A tryptophan on a beta strand is the most distinctive residue of the site we are looking at, with a phenylalanine and several charged side chains nearby. It belongs to our target, a DUF503 domain-containing protein from Candidatus Coatesbacteria, and our binder is a nanobody. Nobody has measured binding here: every structure and every effect comes from a structure prediction model.

Here is the target: MLYVGVLEAELFIPEARSKKERRRVVNSLKERARSRYKIAAAEVGDADRLQAATLAFATAAGSCTTVEETLDTIERLVYSGEAEVTWIRRAVRSAEELWD

And here is the starting nanobody: QVQLVESGGGLVQAGGSLRLSCAASESISSFLNMGWFRQAPGPEREFVATIIIDGGTTYYRNSVKGRFTISRDNAKNTVYLQMNNMKPEDTAVYYCAALSPSATSISYDFAYWGQGTQVTVSS

Backbone model:
């Protein structure tokens, strides 16, 4: 059965003193998620905030357990970076929930 | 219209403690999360702490972990920030903020803000 997982992370970037510095931190996380784990990653929300960013991630698999493990990996990745987590929310949805 | 009112600010000696309260004009169980931000000289308000209202998961800025505790009392529609072992760098105006679950794609920021309460830590 199809399962889809999503994770949103709101980040505080204390070292960002310019949009260039902010972009470096955001892009580093997105590139690590994409290249190391092959996970869809995007910045969402208002990118004009100097010291804050919202990142979104998505994954799909044939089991709920696999999706949950991938979301756990994303969460660890987000905590491993230069940014500090303001909040996280995540969800897993089955094919029945999606195609209803 | 949602209103957030902070209280409990003031002057405290370094190493001391202070407790902030944020009373909401509506049930806080209607929010996704609430939190505290602070403004000192610098570019923007600095994240301090947030709590997810459903479930009570908390997040802290690294510099306050182990010293500050965010909590809520749903019956009183109030969120608290217990600040212990305070340092001069904690001196700021502290703002309460809330995010609604009905916030749309333009609302990945906090939607409601209090007026702020001054906290001053003397050495």
């Amino acid at each position: 059965m199809l399962y889809v997982g999503v994770l949103e992370a709101e980040l505080f970037i204390p070292e960002a003193r310019s949009k260039k510095e902010r972009r470096r931190v955001v892009n580093s996380l997105k590139e690590r998620a994409r290249s190391r784990y092959k996970i869809a990653a995007a910045e969402v929300g208002d990118a004009d905030r100097l010291q804050a960013a919202t990142l979104a991630f998505a994954t799909a698999a044939g089991s709920c357990t696999t999706v949950e493990e991938t979301l756990d990996t994303i969460e660890r990745l987000v905590y491993s970076g230069e940014a500090e987590v303001t909040w996280i929310r995540r969800a897993v949805r089955s094919a029945e929930e999606l195609w209803d | 219209q949602v209103q957030l009112v902070e209280s409990g600010g003031g002057l405290v000696q370094a190493g001391g403690s202070l407790r902030l309260s944020c009373a909401a004009s509506e049930s806080i169980s209607s929010f996704l999360n609430m939190g505290w931000f602070r403004q000192a000289p610098g570019p923007e308000r600095e994240f301090v702490a947030t709590i997810i209202i459903d479930g009570g998961t908390t997040y802290y800025r690294n510099s306050v972990k182990g010293r500050f505790t965010i909590s809520r009392d749903n019956a009183k529609n109030t969120v608290y920030l217990q600040m212990n072992n305070m340092k001069p760098e904690d001196t700021a105006v502290y703002y309460c903020a809330a995010l609604s679950p009905s916030a749309t794609s333009i609302s990945y920021d906090f939607a409601y803000w209090g007026q702020g309460t001054q906290v001053t830590v003397s050495s």

We number each chain sequentially, with no antibody scheme. That tryptophan is the target's W87, on the strand running from E84 to R89. Mutations are always in the binder. A script chooses them and makes them on the best design so far, which we call the template.

We begin with Y59→W and Y108→N. In CDR2, Y59 lies along the target's V85 to I88 and hydrogen-bonds to the I88 backbone. In CDR3, Y108 bonds to the target's E8 and touches V44, G45 and T54. Predicted binding drops sharply. The model cannot place this mutant with confidence, and with two well-connected tyrosines gone at once, either loss could be responsible.

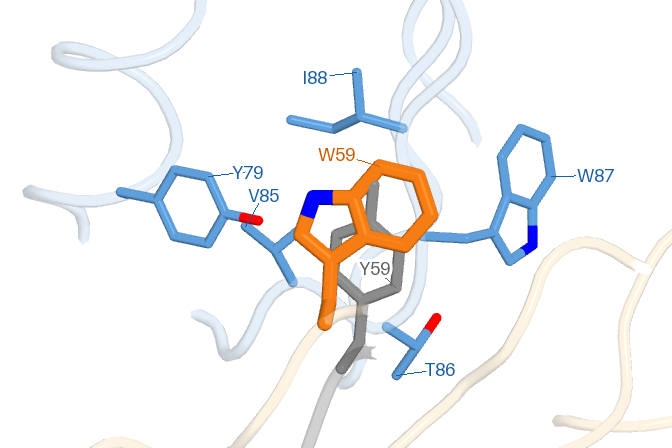
Y59→W beside the target's Y79 and V85 to I88, with the old side chain gray, the new one orange and target residues blue. Dashes in these pictures mark polar contacts in a single prediction; the text goes by what most predictions agree on, which may be fewer bonds.

Next come L32→K in CDR1, where the leucine rests on the target's R89, and T50→H in CDR2, where the threonine bonds to the backbone of the target's T86. The pair is predicted to hinder binding badly, and no reliable pose emerges. Lysine may repel the arginine, or histidine may be too bulky for the threonine's place.

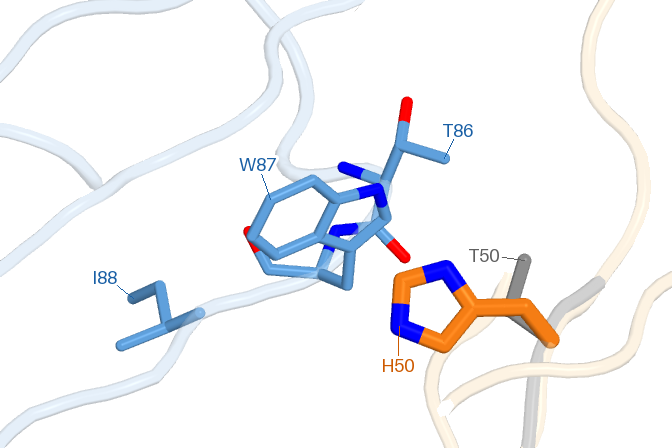
T50→H, overlaid on the earlier pose, with the target's T86, W87 and I88.

Now take L32→Q, again at the target's R89, with F110→S, which replaces a CDR3 ring lying on the target's W87. The predicted direction for binding is upward, and this mutant becomes the template. Q32 keeps the packing and adds a hydrogen bond to R89, as an amide can and leucine cannot. S110 makes no lasting contact, but the binder's N33 and T50 now meet W87. We cannot divide the credit.

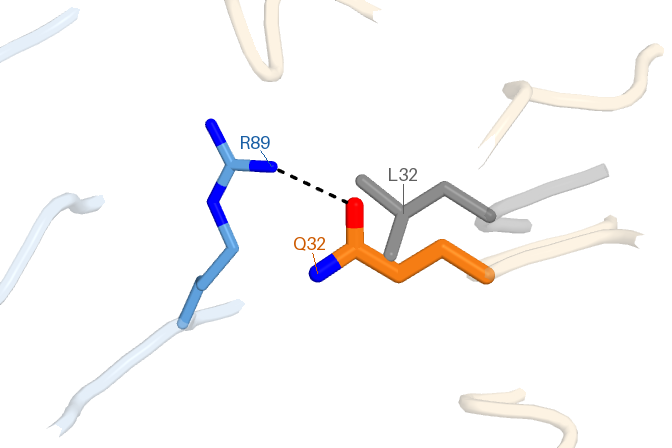
L32→Q with the target's R89.

L99→E replaces a CDR3 leucine that leans on the target's W87. Per the model, binding moves downward. E99 still touches W87 and forms a salt bridge with the target's R89, but the binder's Q32 loses its bond to that arginine. The new bridge perhaps displaces more than it adds.

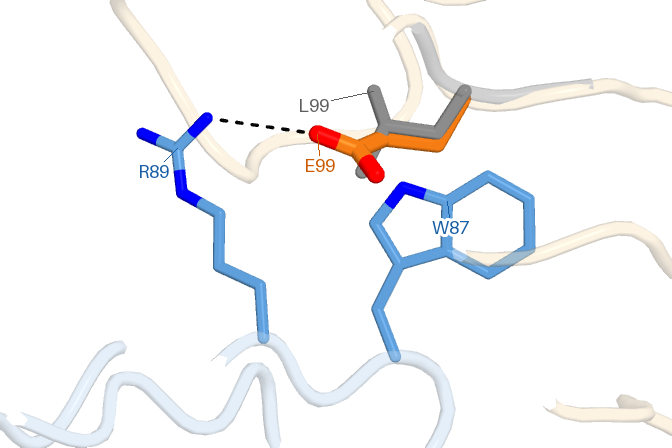
L99→E with the target's W87 and R89, the old binder overlaid on the new pose.

Consider N33→W and S105→Y. In CDR1, N33 touches the target's W87, while S105 in CDR3 only grazes R89. Modelled binding deteriorates against the template. W33 stays on W87, Y105 finds no steady partner, and the binder's T50 loses touch with W87. The added bulk may unsettle the neighbours.

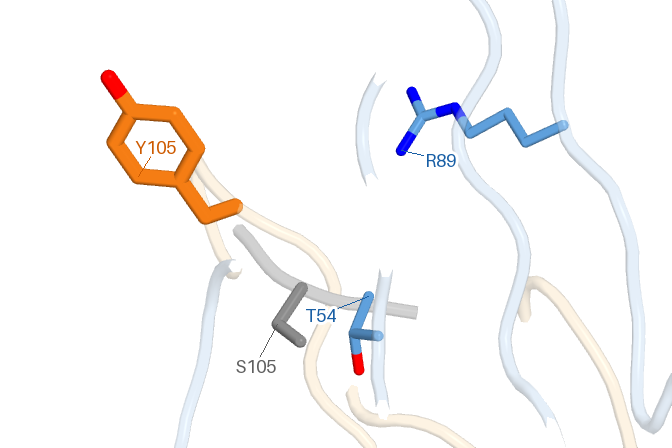
S105→Y with the target's T54 and R89.

N33→D changes that same asparagine on the target's W87, this time alone. Predicted affinity decreases greatly, with no dependable pose. Since the shape barely changes, the likely trouble is a negative charge beside the indole ring, or the loss of the amide's hydrogen-bond donor.

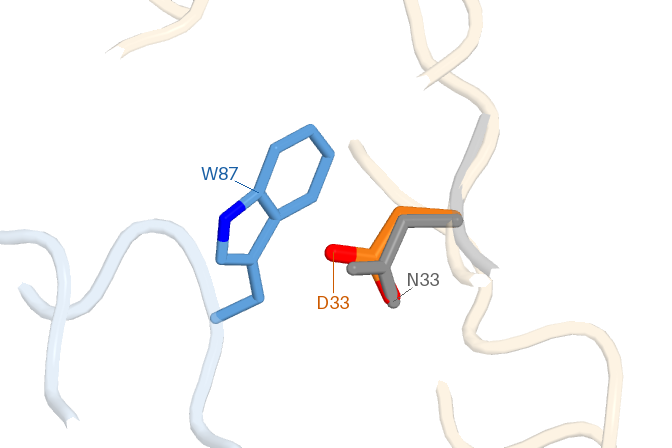
N33→D, overlaid on the earlier pose, with the target's W87.

Then we have M34→Y in CDR1 and A103→E in CDR3, whose original residues just brush the target's W87 and R89, respectively. Computed binding drops. E103 bonds to R89 through its backbone, without a salt bridge, and Y34 makes no stable contact. The binder's N33 and T50 both come off W87, which may be the cost.

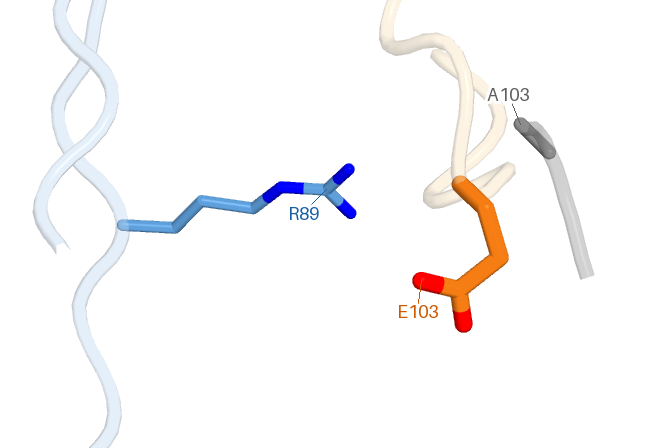
A103→E with the target's R89, the old binder overlaid on the new pose.

S105→G removes the serine side chain that grazes the target's R89. This is predicted to hinder binding severely, and the model settles on no pose it trusts. So faint a contact does not explain the result, though glycine might loosen CDR3.

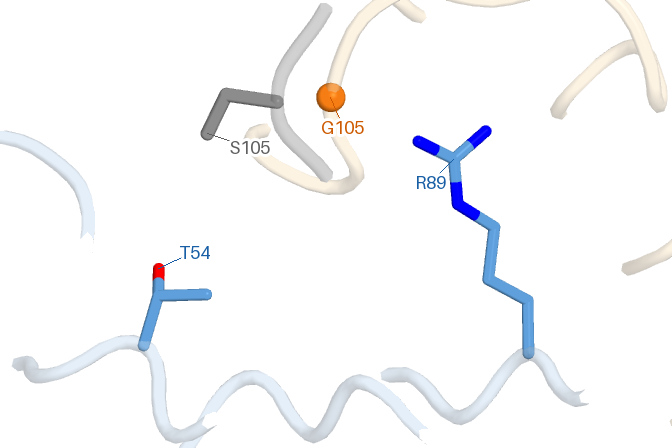
S105→G with the target's T54 and R89.

I106→W changes a busy CDR3 residue, which touches the target's E8, A9, E10, W87 and R89 and bonds to W87 through its backbone. Predicted binding goes in neither direction to speak of, and we keep the template. The pose shifts, and W106 bonds to the target's E10 and T86 while packing on E10 and W87. The binder's Q32 loses its bond to R89, so gains and losses may cancel.

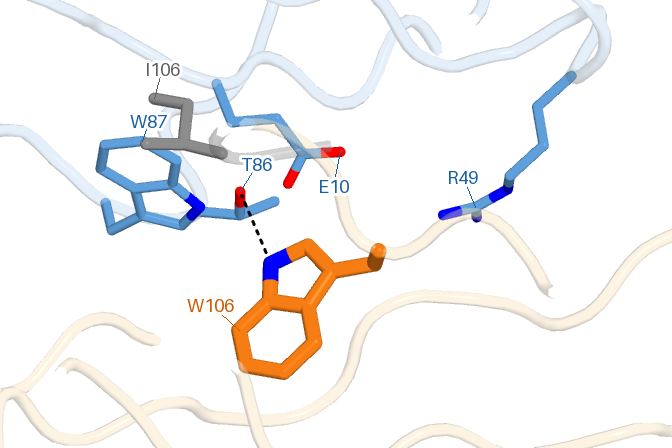
I106→W with the target's E10, R49, T86 and W87, the old binder overlaid on the new pose.

Now we pair Y59→G with Y108→F. In this template Y59 covers the target's Y79 and V85 to W87, and Y108 touches A52. According to the model, binding moves downward. F108 finds the target's W87, but G59 has no steady contact. Losing the broad tyrosine surface along the strand is a plausible cause.

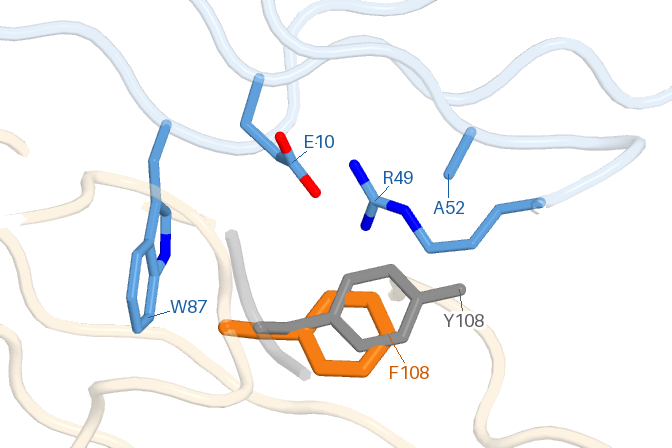
Y108→F with the target's E10, R49, A52 and W87.

P101→Q and S107→R both fall in CDR3, where the proline skims the target's R89 and the serine hydrogen-bonds to R49. Binding is predicted to deteriorate. Q101 holds no contact, and R107 forms a salt bridge with the target's D48 while pressing against the equally positive R49. In a loop of mixed charge, repulsion may offset attraction.

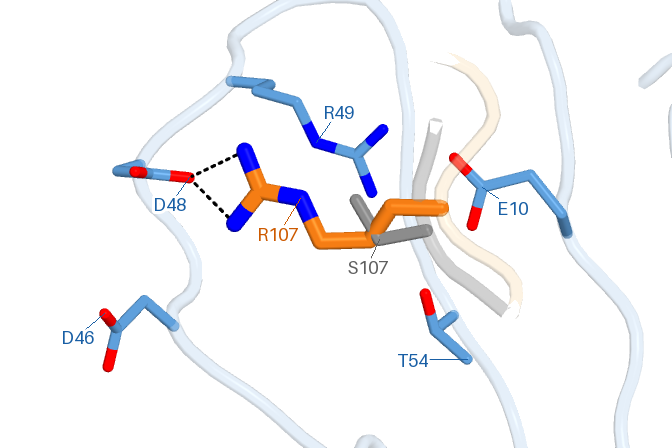
S107→R with the target's E10, D46, D48, R49 and T54.

Next are Q32→F, replacing the glutamine bonded to the target's R89, and I106→G, removing the side chain spread over E8 to E10, W87 and R89. Predicted affinity increases greatly, and both mutations enter the template. F32 lies against both W87 and R89, a natural setting for an aromatic ring. G106 sits lightly near the target's V44 to D46 and T54. The binder's P101 gains a backbone bond to R89, and Y59 regains its bond to the I88 backbone. Glycine may let CDR3 resettle, but neither mutation is tested alone.

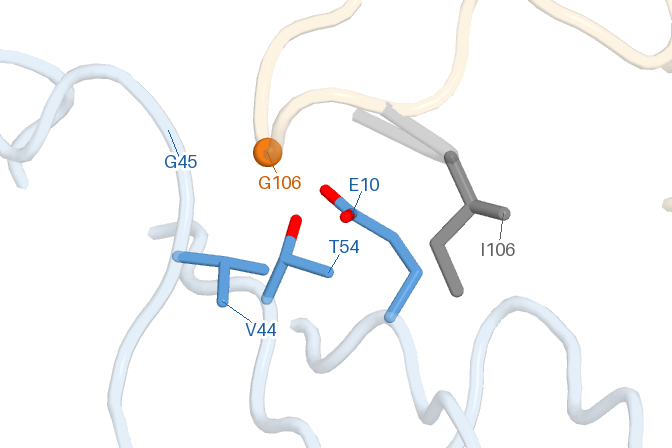
I106→G with the target's E10, V44, G45 and T54, the old binder overlaid on the new pose.

A111→Y changes a CDR3 alanine with no regular contact with the target. Predicted binding rises, and we carry the tyrosine forward. Y111 hydrogen-bonds to the target's W87, while the binder's Y108 gives up its own bond there. The binder's D109 also leaves the like-charged D46 of the target. This mutation earns the credit alone, probably through the new bond, the eased repulsion, or both.

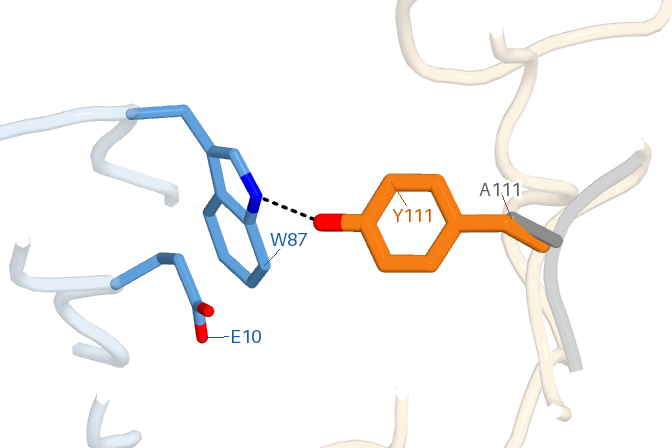
A111→Y with the target's E10 and W87.

L99→R and Y111→A replace the leucine packed on the target's W87 and the tyrosine bonded to it. Together they are predicted to hinder binding. R99 turns to a salt bridge with the target's E10, A111 has no steady contact, and the binder's D109 is back near the target's D46, though it also pairs with R49. The salt bridges apparently do not repay the lost hold on W87.

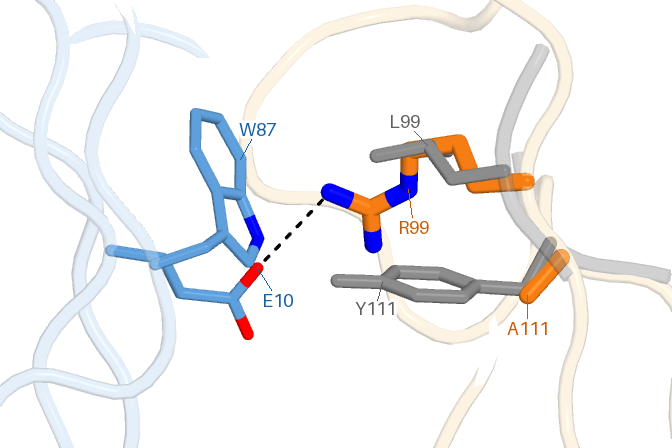
L99→R and Y111→A with the target's E10 and W87.

Now try L99→V, at the target's W87, with P101→Y, where the proline's backbone bonds to R89. The computed direction is steeply downward, with no credible pose. Valine may fall short of the tryptophan, or the loop may need proline's rigidity.

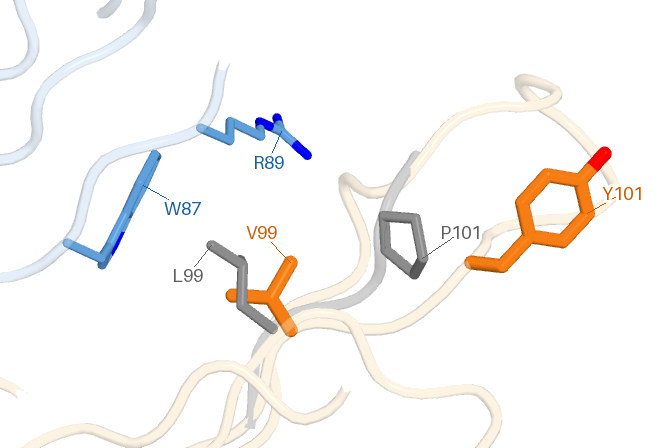
L99→V and P101→Y, overlaid on the earlier pose, with the target's W87 and R89.

Y59→V and G106→N replace the tyrosine along the target's V85 to I88 and the glycine whose backbone bonds to T54. Per the model, binding moves far downward. V59 reaches only T86. N106 bonds to the target's R49 and T54, but the binder's S105 loses a bond to the target's E8. The shrunken contact with the strand is a likely contributor.

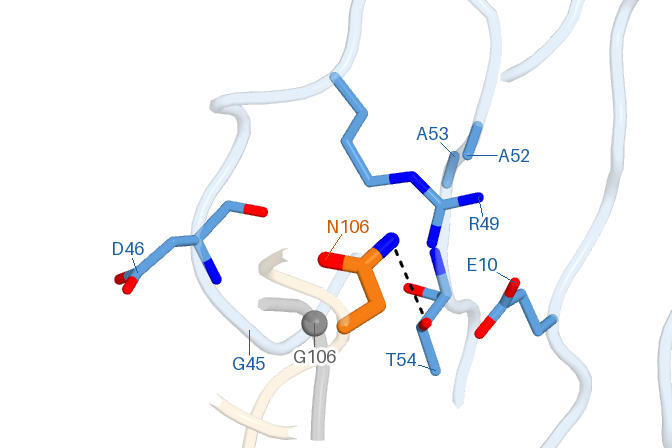
G106→N with the target's E10, G45, D46, R49 and A52 to T54.

Consider S100→D, at a CDR3 serine just within reach of the target's R89, with Y111→F, which removes the hydroxyl from the tyrosine bonded to W87. Modelled binding deteriorates markedly. D100 forms no salt bridge, F111 hardly meets W87, and the binder's Y59 loses its bond to the target's I88. The missing hydroxyl may matter, though so may the new charge.

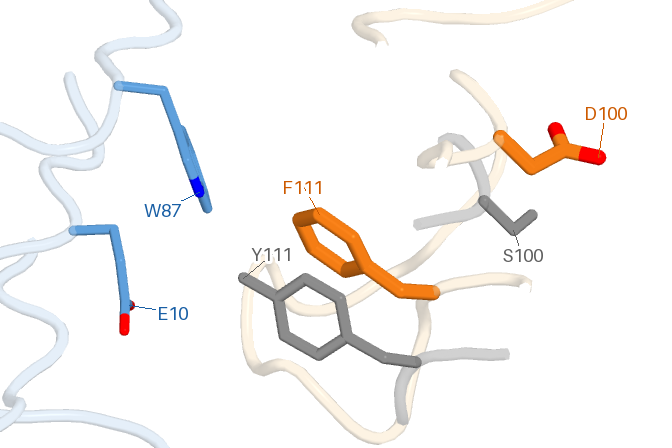
Y111→F and S100→D with the target's E10 and W87.

Y59→D comes with S100→A, replacing the tyrosine on the target's V85 to I88 and the serine at the edge of R89. Expected affinity decreases steeply, and the pose is unresolved. A short, charged side chain seems a poor substitute for a ring on this stretch, although the alanine could contribute.

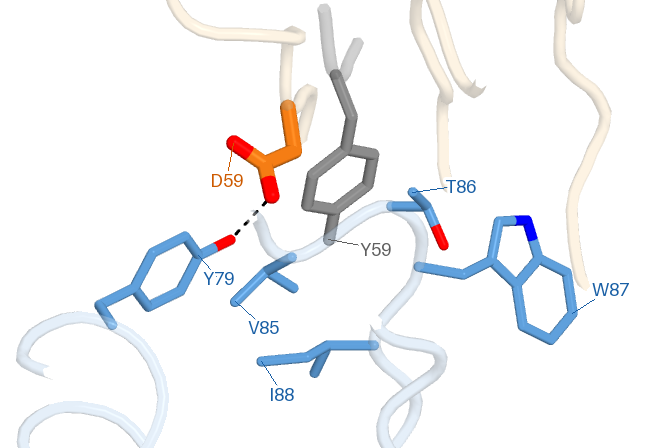
Y59→D with the target's Y79 and V85 to I88.

T50→A is paired with Y111→F. The threonine bonds to the target's T86 backbone and packs on W87, to which the tyrosine bonds. Predicted binding drops heavily. A50 and F111 keep only glancing contact with T86 and W87, respectively, and the binder's Y59 again loses its bond to I88. Each mutation removes a hydroxyl, which suggests that these hydrogen bonds help hold the pose.

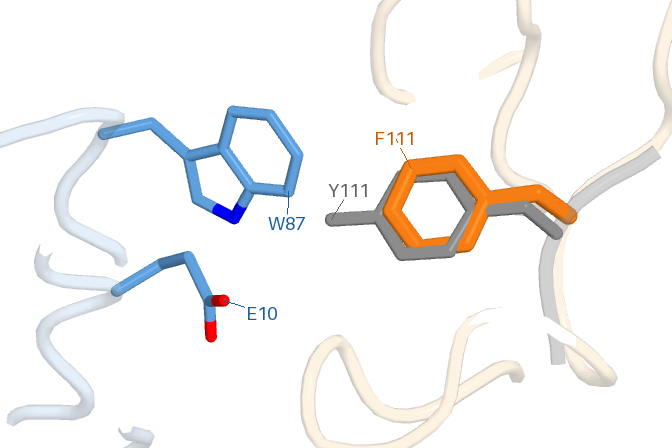
Y111→F with the target's E10 and W87.

Our best design, then, carries L32→F, I106→G, F110→S and A111→Y. It is predicted to bind far better than the start, with a confidently modelled interface.

Here is its sequence: QVQLVESGGGLVQAGGSLRLSCAASESISSFFNMGWFRQAPGPEREFVATIIIDGGTTYYRNSVKGRFTISRDNAKNTVYLQMNNMKPEDTAVYYCAALSPSATSGSYDSYYWGQGTQVTVSS

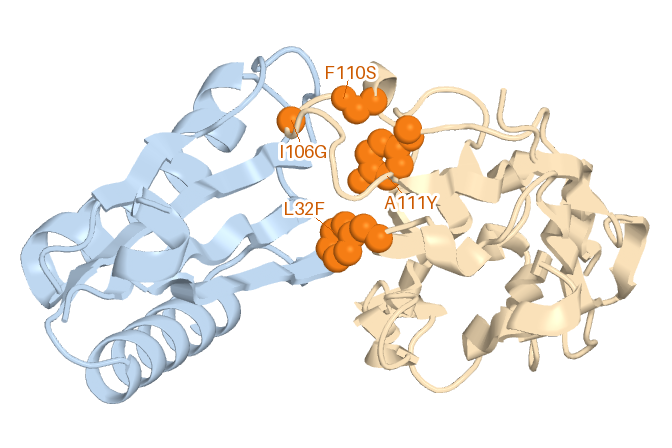
The whole final complex, with the target pale blue, the binder pale orange and side chains that differ from the start as orange spheres.

So what does this target want? The predictions favor surrounding its W87 with uncharged side chains: an aromatic ring at binder position 32 that also meets R89, leucine at 99, and tyrosine at 111 to supply a hydrogen bond. Along the same strand, they favor the binder's T50 and Y59, which pair packing with hydrogen bonds to the target's backbone. Every mutant that replaces either fares worse, though always with a second mutation present.

In CDR3, the favored design uses P101, S105 and G106 to bond to the target's R89, E8 and T54, respectively. The binder's framework also takes part, untested by mutation: F47 and R61 lie on the target's F12, R61 and N62 hold its E84, and E44 meets its L50.

The predictions argue against aspartate at binder position 33, glycine at 105 and charge at 99, and they suggest keeping the hydroxyls at 50 and 111. Above all, they give us no reason to chase salt bridges at the expense of the contacts around the target's W87 and R89.